The binder covers a largely helical surface of its target, a DUF4065 domain-containing protein from the Bacillus cereus group. A strip of leucines and aromatic residues runs along this surface, bordered by polar side chains and with charged groups at either end. All structures and binding effects described here are computed rather than measured.

Target sequence: MPNVFDVSRYFLDQSQPSTPQAITPLKLQKLVYYAQGWSLALLGDVIFDETIQAWRHGPVVPDLYQKFKNYGYLTIPRENFNNINEDNTPIFTKEQIGVLSLVWQTYGNYDGKFLEELTHRETPWRVTNLNNDITVPIIRNYFQEITKA

Starting minibinder, 64 residues: KNKNASAKLQKALFEMVQNGASPEEVRKVVKEFFKAQYGDDFVGAADTYLELFYEALERRGYFQ

Co-folded model of the target and the binder:
């Protein structure tokens, strides 16, 4: 099972600082959230096990917040990503890479504030009380519904 | 994959809109791109892409 930091490294490898494809902590949170949602809709399973919570600025993984909070609203530097564990097994399946690539294509050109506002209009954040978990069933149902529309 | 592929699609779609392409024409291009790039199972995500594309244009005032 990949973790949220594996997913984060995928996106940070795709990022291009000093362009619209730069990634701030806020934007990174939204990208991993959308990766989870589209994984549930398209693959039938989560891509990470860490909990997503409803915070004032949208969905947040608390452990990911702690890792990157010192960047504030600034761009996180790129990181290299290879899809290989230390034992030479893949971190992500081919299907999971397809979902991550789709998420980057769909959301990667928009800044964190644009994506925050988008999440504020979507059911999973709206129906979850602040600081509570946005549960997997709530995320799955929403993303499955918009996939079928 | 070219890291600029996402930006290239948006530039092409923006040029289509500048040349008078309808939302239906843009939707067809995006659905064909998603089908070719990600396969049939992923075409449903194209509508989300289009919503974001047009919302960004509206925020820039393009349709005013």
């Amino acid at each position: 099972m990949p973790n949220v930091f594996d997913v984060s490294r995928y996106f940070l490898d795709q990022s291009q600082p000093s362009t619209p494809q730069a990634i701030t902590p806020l934007k990174l949170q939204k990208l991993v959230y959308y990766a989870q949602g589209w994984s549930l809709a398209l693959l039938g399973d989560v891509i990470f096990d860490e909990t997503i919570q409803a915070w004032r600025h949208g969905p947040v993984v608390p452990d990911l917040y702690q890792k990157f909070k010192n960047y504030g609203y600034l761009t996180i530097p790129r990181e290299n990503f290879n899809n290989i564990n230390e034992d030479n097994t893949p971190i992500f399946t081919k299907e999971q890479i397809g979902v991550l690539s789709l998420v980057w294509q769909t959301y990667g050109n928009y800044d964190g504030k644009f994506l925050e506002e988008l999440t504020h209009r979507e059911t999973p954040w709206r129906v979850t009380n602040l600081n509570n978990d946005i549960t997997v069933p709530i995320i799955r149902n929403y993303f499955q519904e918009i996939t079928k529309a | 994959k070219n890291k600029n592929a996402s930006a290239k699609l948006q530039k092409a779609l923006f040029e289509m809109v500048q040349n008078g392409a309808s939302p239906e024409e843009v939707r067809k291009v995006v659905k064909e791109f998603f089908k070719a790039q990600y396969g049939d199972d992923f075409v449903g995500a194209a509508d989300t892409y289009l919503e974001l594309f047009y919302e960004a244009l509206e925020r820039r005032g393009y349709f005013q």

At the start, the binder's second and third helices cover target Trp38, Leu42 and Leu102, and the third continues across target Tyr107 and Phe114. The first helix meets target Gln105 and Asn109, while the N-terminal loop reaches target Asp13. Every substitution is in the binder, and each mutant is made from, and compared with, the best design so far.

## Mutant 1

The combination p.Gln10Ser/p.Phe34Thr/p.Thr48Trp appears to impair predicted binding severely. Beforehand, binder Gln10 hydrogen-bonds to target Tyr110, binder Phe34 rests on target Leu102 and Gln105, and binder Thr48 meets target Trp38 and Tyr107. The mutant cannot be placed reliably, so lost packing and crowding by tryptophan are only possible causes.

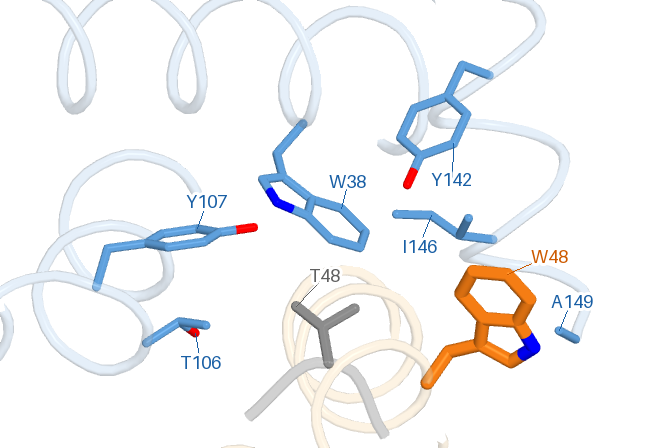
The p.Thr48Trp substitution overlaid on the earlier pose, with the old side chain gray, the new one orange, and target residues including Trp38 and Tyr107 blue. Dashes in these pictures mark polar contacts in a single prediction; some don't hold up in repeat predictions, and the text doesn't count them.

## Mutant 2

No effect on affinity is expected from p.Gly44Asp. In the third helix, glycine only grazes target Ile146 and Thr147, and aspartate still grazes the latter, suggesting room for a charge at this edge. The substitution is not kept.

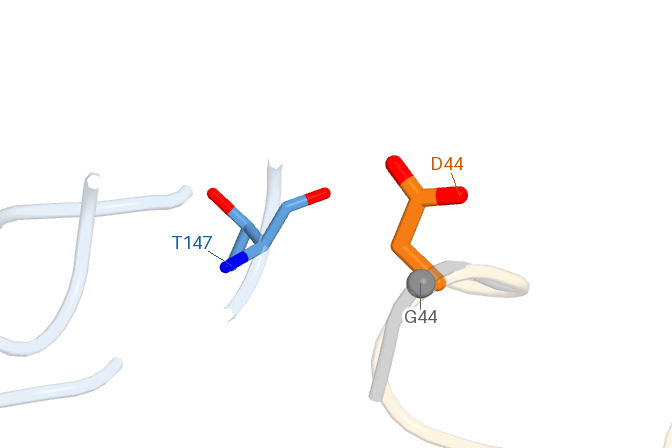
The p.Gly44Asp substitution beside target Thr147.

## Mutant 3

Against the target, p.Asn2Asp/p.Lys3Arg/p.Gly44Ala is predicted to perform better than the starting design. In the binder's loop, Arg3 keeps lysine's salt bridge to target Asp13, adds a hydrogen bond to that residue's backbone, and lies against target Gln16 and Arg78 despite the latter's like charge. Binder Ala44 brings a methyl group to target Thr147, while position 2 makes no lasting contact. Either new interaction could explain the gain, and all three substitutions are carried forward.

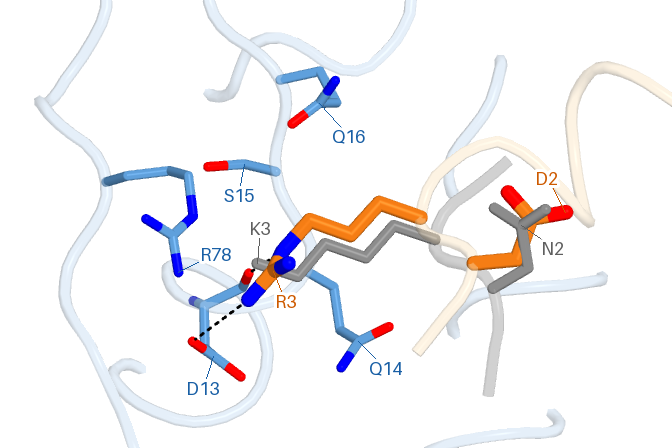
The p.Lys3Arg and p.Asn2Asp substitutions with target Asp13, Gln16 and Arg78.

## Mutant 4

With p.Arg3Lys/p.Tyr49Trp/p.Tyr62Phe, modelled binding weakens sharply. Binder Lys3 lacks the salt bridge to target Asp13 here. In the binder's third helix, Tyr49 sits against target Gln105 and Thr106, which tryptophan merely brushes, and position 62 stays off the interface. Since lysine was present at the start, a poor fit of the larger ring is a plausible, though unisolated, cause.

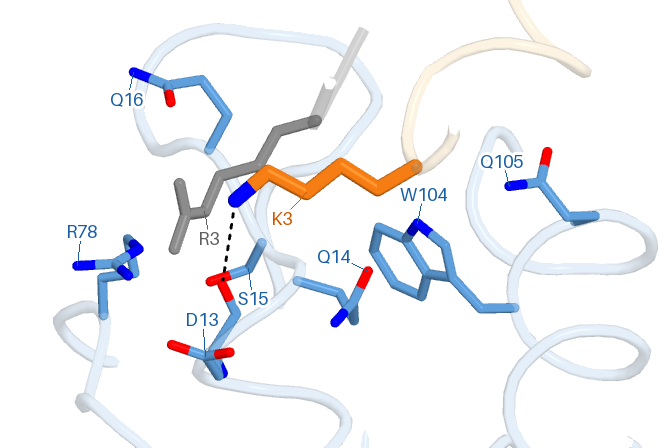
The p.Arg3Lys substitution near target Asp13, Gln14 and Arg78.

## Mutant 5

Think of p.Arg3Pro as a predicted downgrade to binding. The salt bridge and hydrogen bond to target Asp13 disappear, leaving faint contact with target Gln14, Gln16 and Gln21. Proline has neither a charge nor a hydrogen-bond donor, which probably explains why it cannot stand in for arginine unaided.

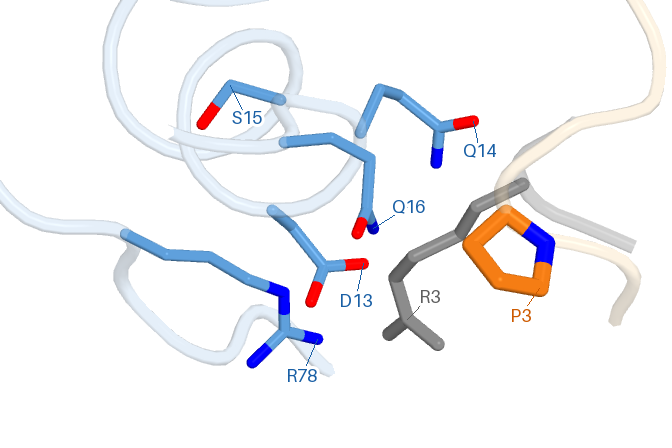
The p.Arg3Pro substitution near target Asp13, Gln14 and Gln16.

## Mutant 6

In the prediction, p.Tyr38Phe/p.Asp41Lys/p.Tyr49Phe likely makes a tighter binder. Phe38, in the binder's second helix, gives up a hydrogen bond to the backbone of target Ser101 but covers target Ser101, Leu102 and now Gln105. In the binder's third helix, Phe49 stays on target Thr106, and Lys41 hydrogen-bonds to the backbone of target Leu42, which aspartate hardly reached.

The binder's loop also gains backbone hydrogen bonds to target Trp104 and Gln105, while losing its salt bridge to target Asp13. Less polar rings may suit this partly hydrophobic surface, but credit cannot be divided. All three substitutions are kept.

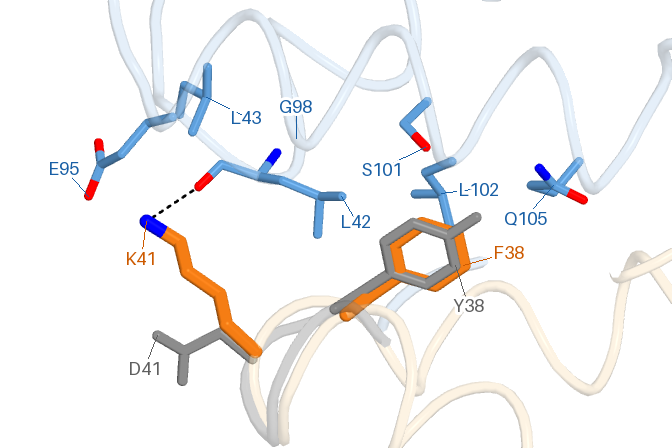
The p.Tyr38Phe and p.Asp41Lys substitutions with target Leu42, Ser101, Leu102 and Gln105.

## Mutant 7

The combination p.Arg3Ala/p.Phe38Leu/p.Ala45Met appears to impair computed binding. Binder Ala3 loses the hydrogen bond to target Asp13, and binder Leu38 leaves target Ser101 and Gln105. Binder Met45 adds contact with target Leu42 and Val103, but binder Asp2 and Ser6 lose hydrogen bonds to target Gln105. The extra hydrophobic contact seems not to repay these losses.

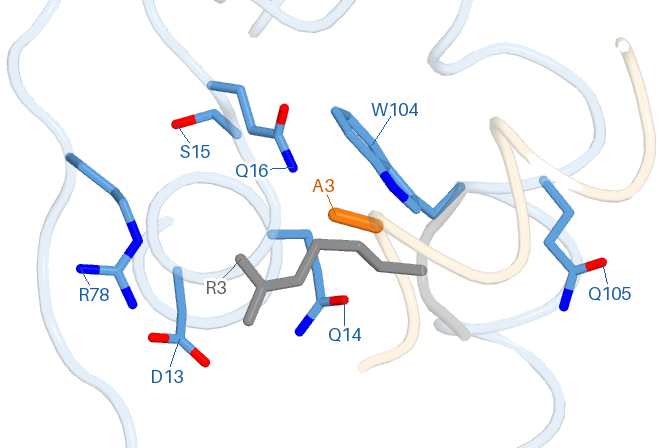
The p.Arg3Ala substitution near target Asp13, Gln14 and Gln105.

## Mutant 8

The expected effect of p.Arg3Asn on affinity is detrimental. Asparagine hydrogen-bonds to the backbone of target Gln14 instead of Asp13, and its own backbone keeps the bond to target Trp104 but not Gln105. As a lone substitution, it suggests that arginine's reach or charge matters beyond simple polarity.

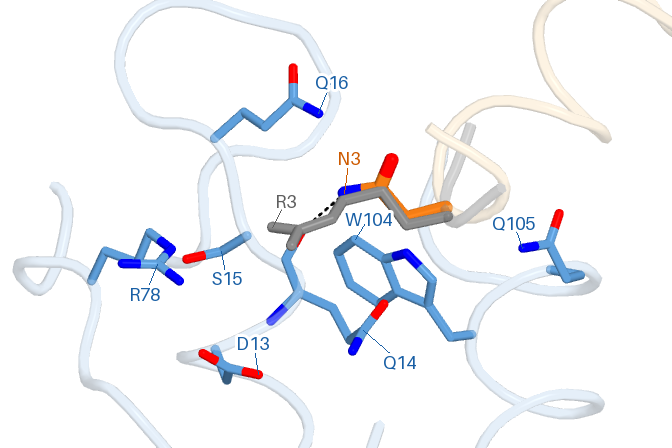
The p.Arg3Asn substitution near target Asp13, Gln14 and Trp104.

## Mutant 9

Against the target, p.Arg3Leu/p.Gln10Trp/p.Ala44Ser is predicted to perform far worse than the best design so far. No dependable pose emerges. Leucine cannot reproduce arginine's hydrogen bond to target Asp13, and tryptophan is unlikely to preserve glutamine's bonds to target Asn109 and Tyr110. Serine adds polarity where alanine met target Thr147, but the share of each is unknown.

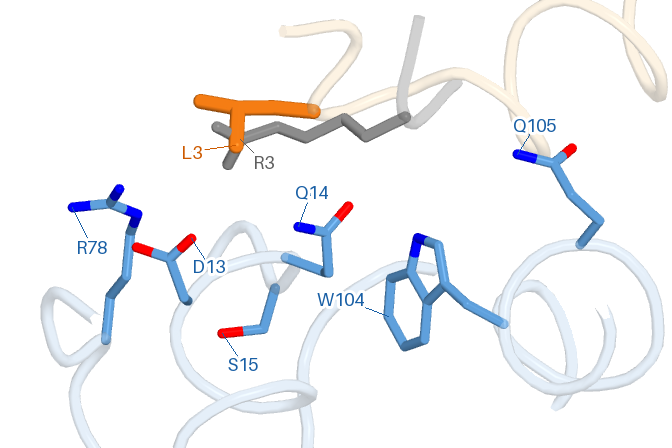
The site of p.Arg3Leu with target Asp13, Gln14 and Trp104.

## Mutant 10

With p.Ser6Gln, modelled binding holds steady. In the first helix, serine hydrogen-bonds to target Gln105 and Asn109. Glutamine instead bonds to target Gln21 and lies across target Trp104, Gln105, Gly108 and Asn109. The binder's loop regains its salt bridge but loses backbone hydrogen bonds. These exchanges seem to cancel, and serine is retained.

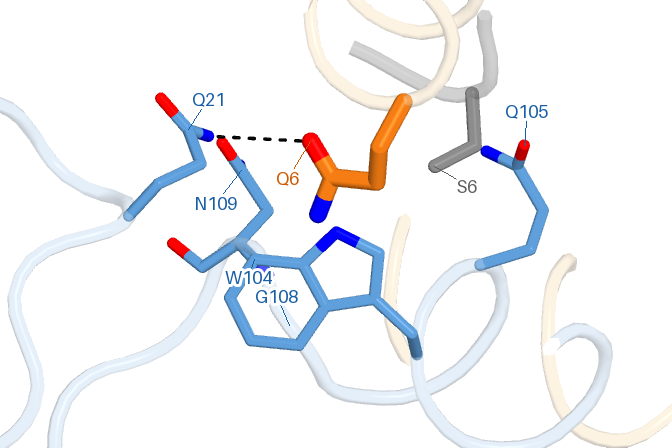
The p.Ser6Gln substitution among target Gln21, Trp104, Gln105 and Asn109.

## Mutant 11

Think of p.Phe34Gly/p.Lys41Phe/p.Phe49Val as a downgrade to predicted binding. The binder adopts a different pose, with its Gly34 no longer reaching target Leu102. Binder Phe41 trades the hydrogen bond to target Leu42 for contact with target Leu43 and Val99, and binder Val49 meets target Trp38 and Leu102 as well as Thr106. Removing the rings at positions 34 and 49 may undermine the original fit.

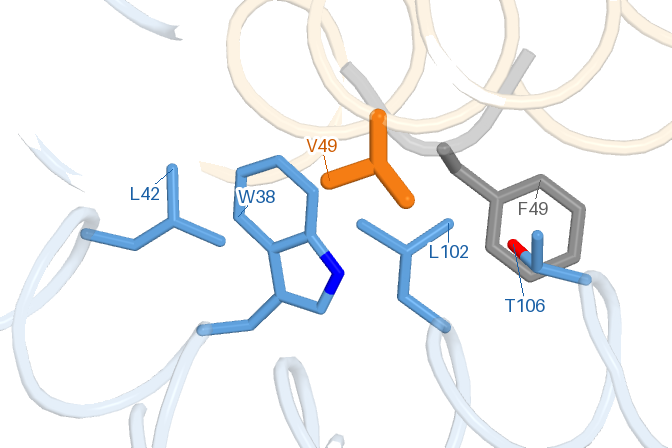
The p.Phe49Val substitution with target Trp38, Leu102 and Thr106, the old binder overlaid on the new pose.

## Mutant 12

By computation, p.Arg3Gln/p.Ala45Tyr/p.Phe49Thr likely makes a much looser binder. Its placement is too uncertain to give new contacts. Binder Ala45 lies against target Trp38 and Leu102, where tyrosine may be too bulky, and the other substitutions shorten side chains that reached target Asp13 and Thr106.

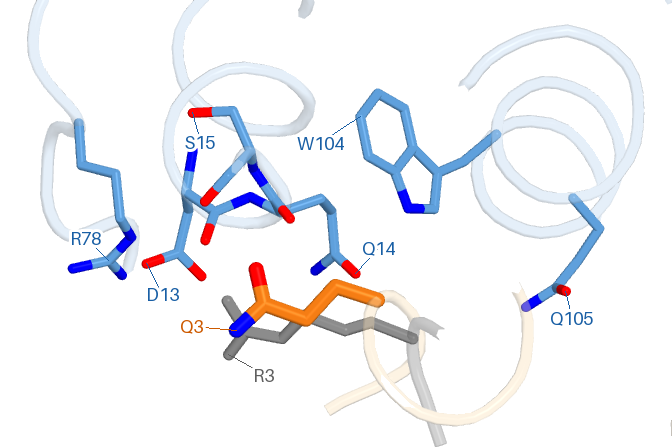
The site of p.Arg3Gln with target Asp13, Gln14 and Arg78.

## Mutant 13

The substitution p.Lys1Met appears to improve predicted binding. The binder's terminal lysine has no stable partner, whereas methionine settles against target Gln105. Its flexible, uncharged chain probably helps bury a residue already flanked by binder Asp2, Ser6 and Phe38. The gain belongs to this substitution alone, and it is carried forward.

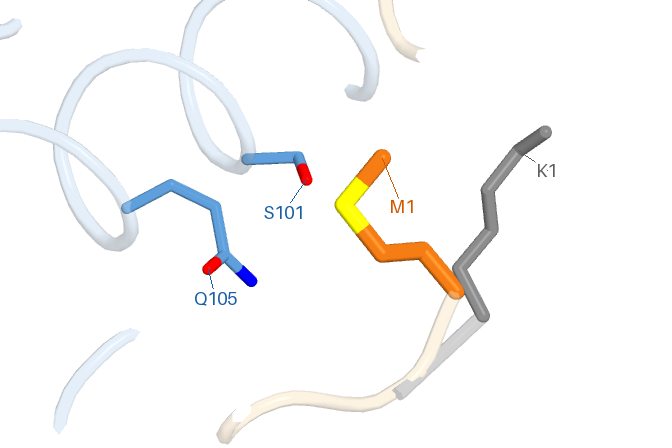
The p.Lys1Met substitution beside target Ser101 and Gln105.

## Mutant 14

The computed effect of p.Ala5Leu on affinity is detrimental. Both side chains only skim target Gln105, so direct contacts do not explain the result. Further along the first helix, binder Gln10 loses its hold on target Asn109, which hints at a small displacement of the helix.

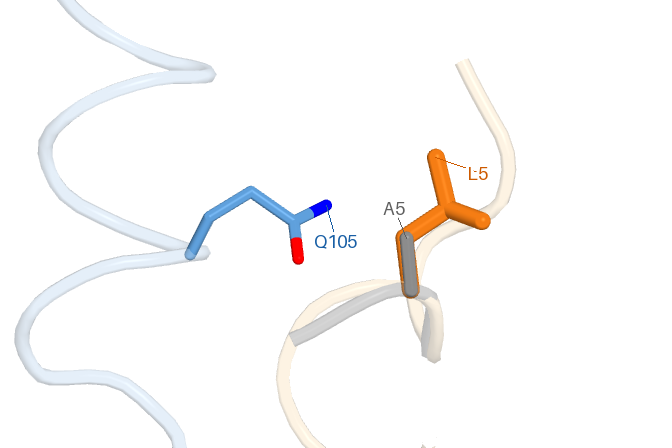
The p.Ala5Leu substitution beside target Gln105.

## Mutant 15

Against the target, p.Arg3Ile/p.Phe38Lys/p.Leu52Met is expected to perform far worse than the best design so far. Binder Met52 keeps leucine's partners, target Tyr107, Tyr110, Phe114 and Leu118. However, binder Ile3 loses arginine's hydrogen bonds, binder Lys38 abandons target Leu102 and Gln105, and the first helix sheds hydrogen bonds too. Exchanging a ring for a charge beside a target leucine is probably part of the cost.

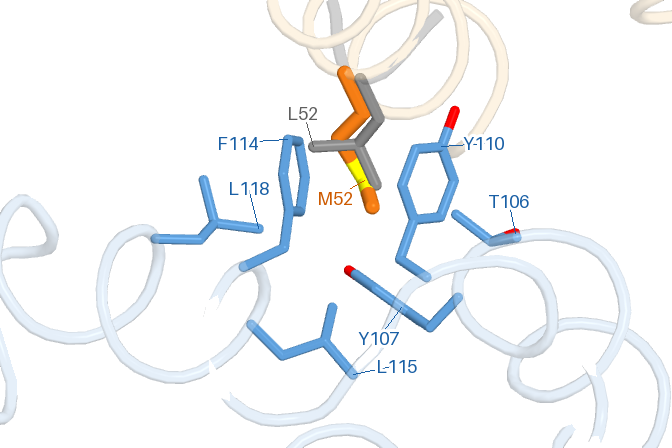
The p.Leu52Met substitution among target Tyr107, Tyr110, Phe114 and Leu118.

## Mutant 16

With p.Arg3Pro/p.Asp40Glu/p.Thr48Val, predicted binding holds steady. Binder Pro3 loses the bond to target Asp13 but keeps contact with target Gln14 and a backbone hydrogen bond to target Trp104. Binder Val48 adds target Trp38 to threonine's partners, and position 40 stays out of contact. Proline alone was unfavorable in mutant 5, so either valine offsets a loss or the loop, now held through its backbone, tolerates proline better. None of the three is kept.

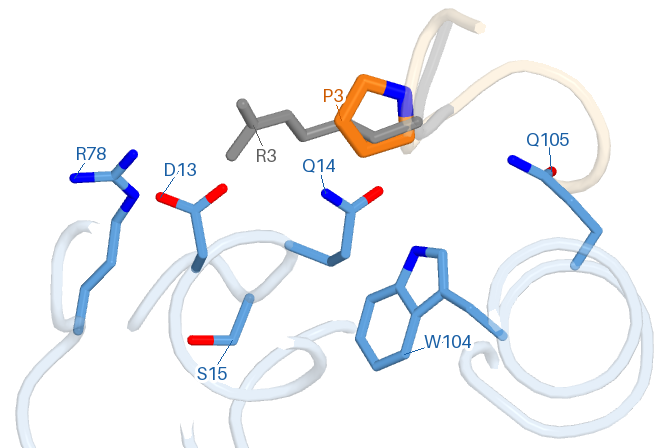
The p.Arg3Pro substitution near target Asp13, Gln14 and Trp104.

## Mutant 17

Think of p.Ala5Glu/p.Lys41Arg/p.Thr48Ser as a modelled downgrade to binding. Binder Glu5 remains marginal, and binder Arg41 preserves the bond to the backbone of target Leu42. Binder Ser48, lacking threonine's methyl group, scarcely reaches target Thr106 and Tyr107. That loss is a plausible cause, although mutant 14 shows that position 5 can matter with little direct contact.

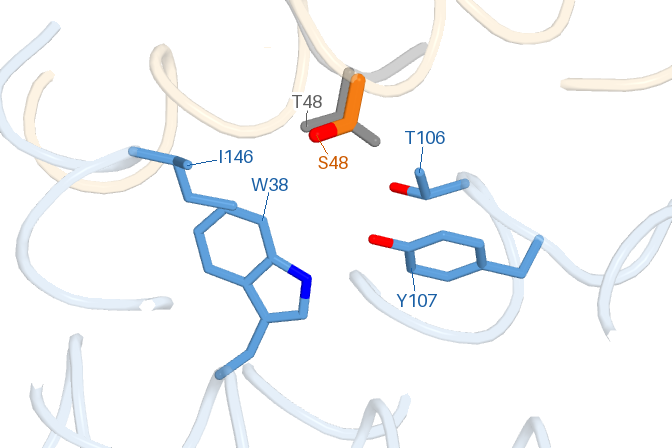
The p.Thr48Ser substitution with target Trp38, Thr106 and Tyr107.

## Mutant 18

In the prediction, p.Asp2Asn/p.Phe38Met/p.Phe53Tyr likely makes a looser binder. Binder Asn2 keeps the backbone hydrogen bond to target Gln105, but binder Met38 covers only target Ser101 and Leu102, losing Gln105. In the third helix, binder Tyr53 lacks phenylalanine's backbone bond to target Tyr110, and binder Gln10 also loses its bond to target Asn109. Any of these losses could contribute.

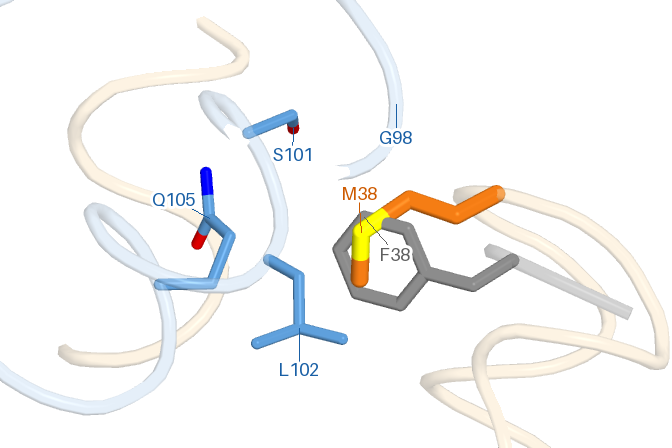
The p.Phe38Met substitution with target Ser101, Leu102 and Gln105.

## The best design and what the target favors

The best design overall is mutant 13, which differs from the start by p.Lys1Met/p.Asn2Asp/p.Lys3Arg/p.Tyr38Phe/p.Asp41Lys/p.Gly44Ala/p.Tyr49Phe. It is predicted to bind far better than the starting design, and its interface is modelled with confidence.

Final sequence: MDRNASAKLQKALFEMVQNGASPEEVRKVVKEFFKAQFGDKFVAAADTFLELFYEALERRGYFQ

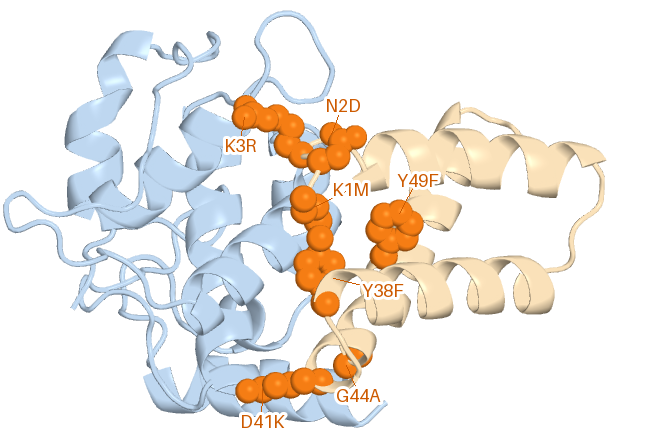
The whole final complex, with the target pale blue, the binder pale orange, and side chains that differ from the start as orange spheres.

The predictions favor a closely fitted, mostly hydrophobic face. Binder Phe34, Phe38 and Phe42 surround target Leu102, binder Phe49 covers target Thr106, and binder Leu52 sits among target Tyr107, Tyr110, Phe114 and Leu118. Alanine seems to suit binder positions 44 and 45, a branched threonine or valine position 48, and a long hydrogen-bond donor position 41. These preferences rest mostly on contacts and combined substitutions.

Around that face, they favor enclosing target Gln105, with methionine at binder position 1 and serine or glutamine at position 6. Binder Arg3, reaching target Asp13, outperforms both replacements tested alone, and binder Gln10 bonds to target Asn109 and Tyr110. Binder Glu55 and Arg59 form salt bridges with target Arg121 and Glu117, respectively, though neither is varied.

The predictions disfavor leucine at binder position 5 and, as lone substitutions, asparagine or proline at position 3. Less directly, they argue against removing the rings at positions 34, 38 and 49, introducing large aromatics at 10, 45 or 48, and enlarging position 49 to tryptophan.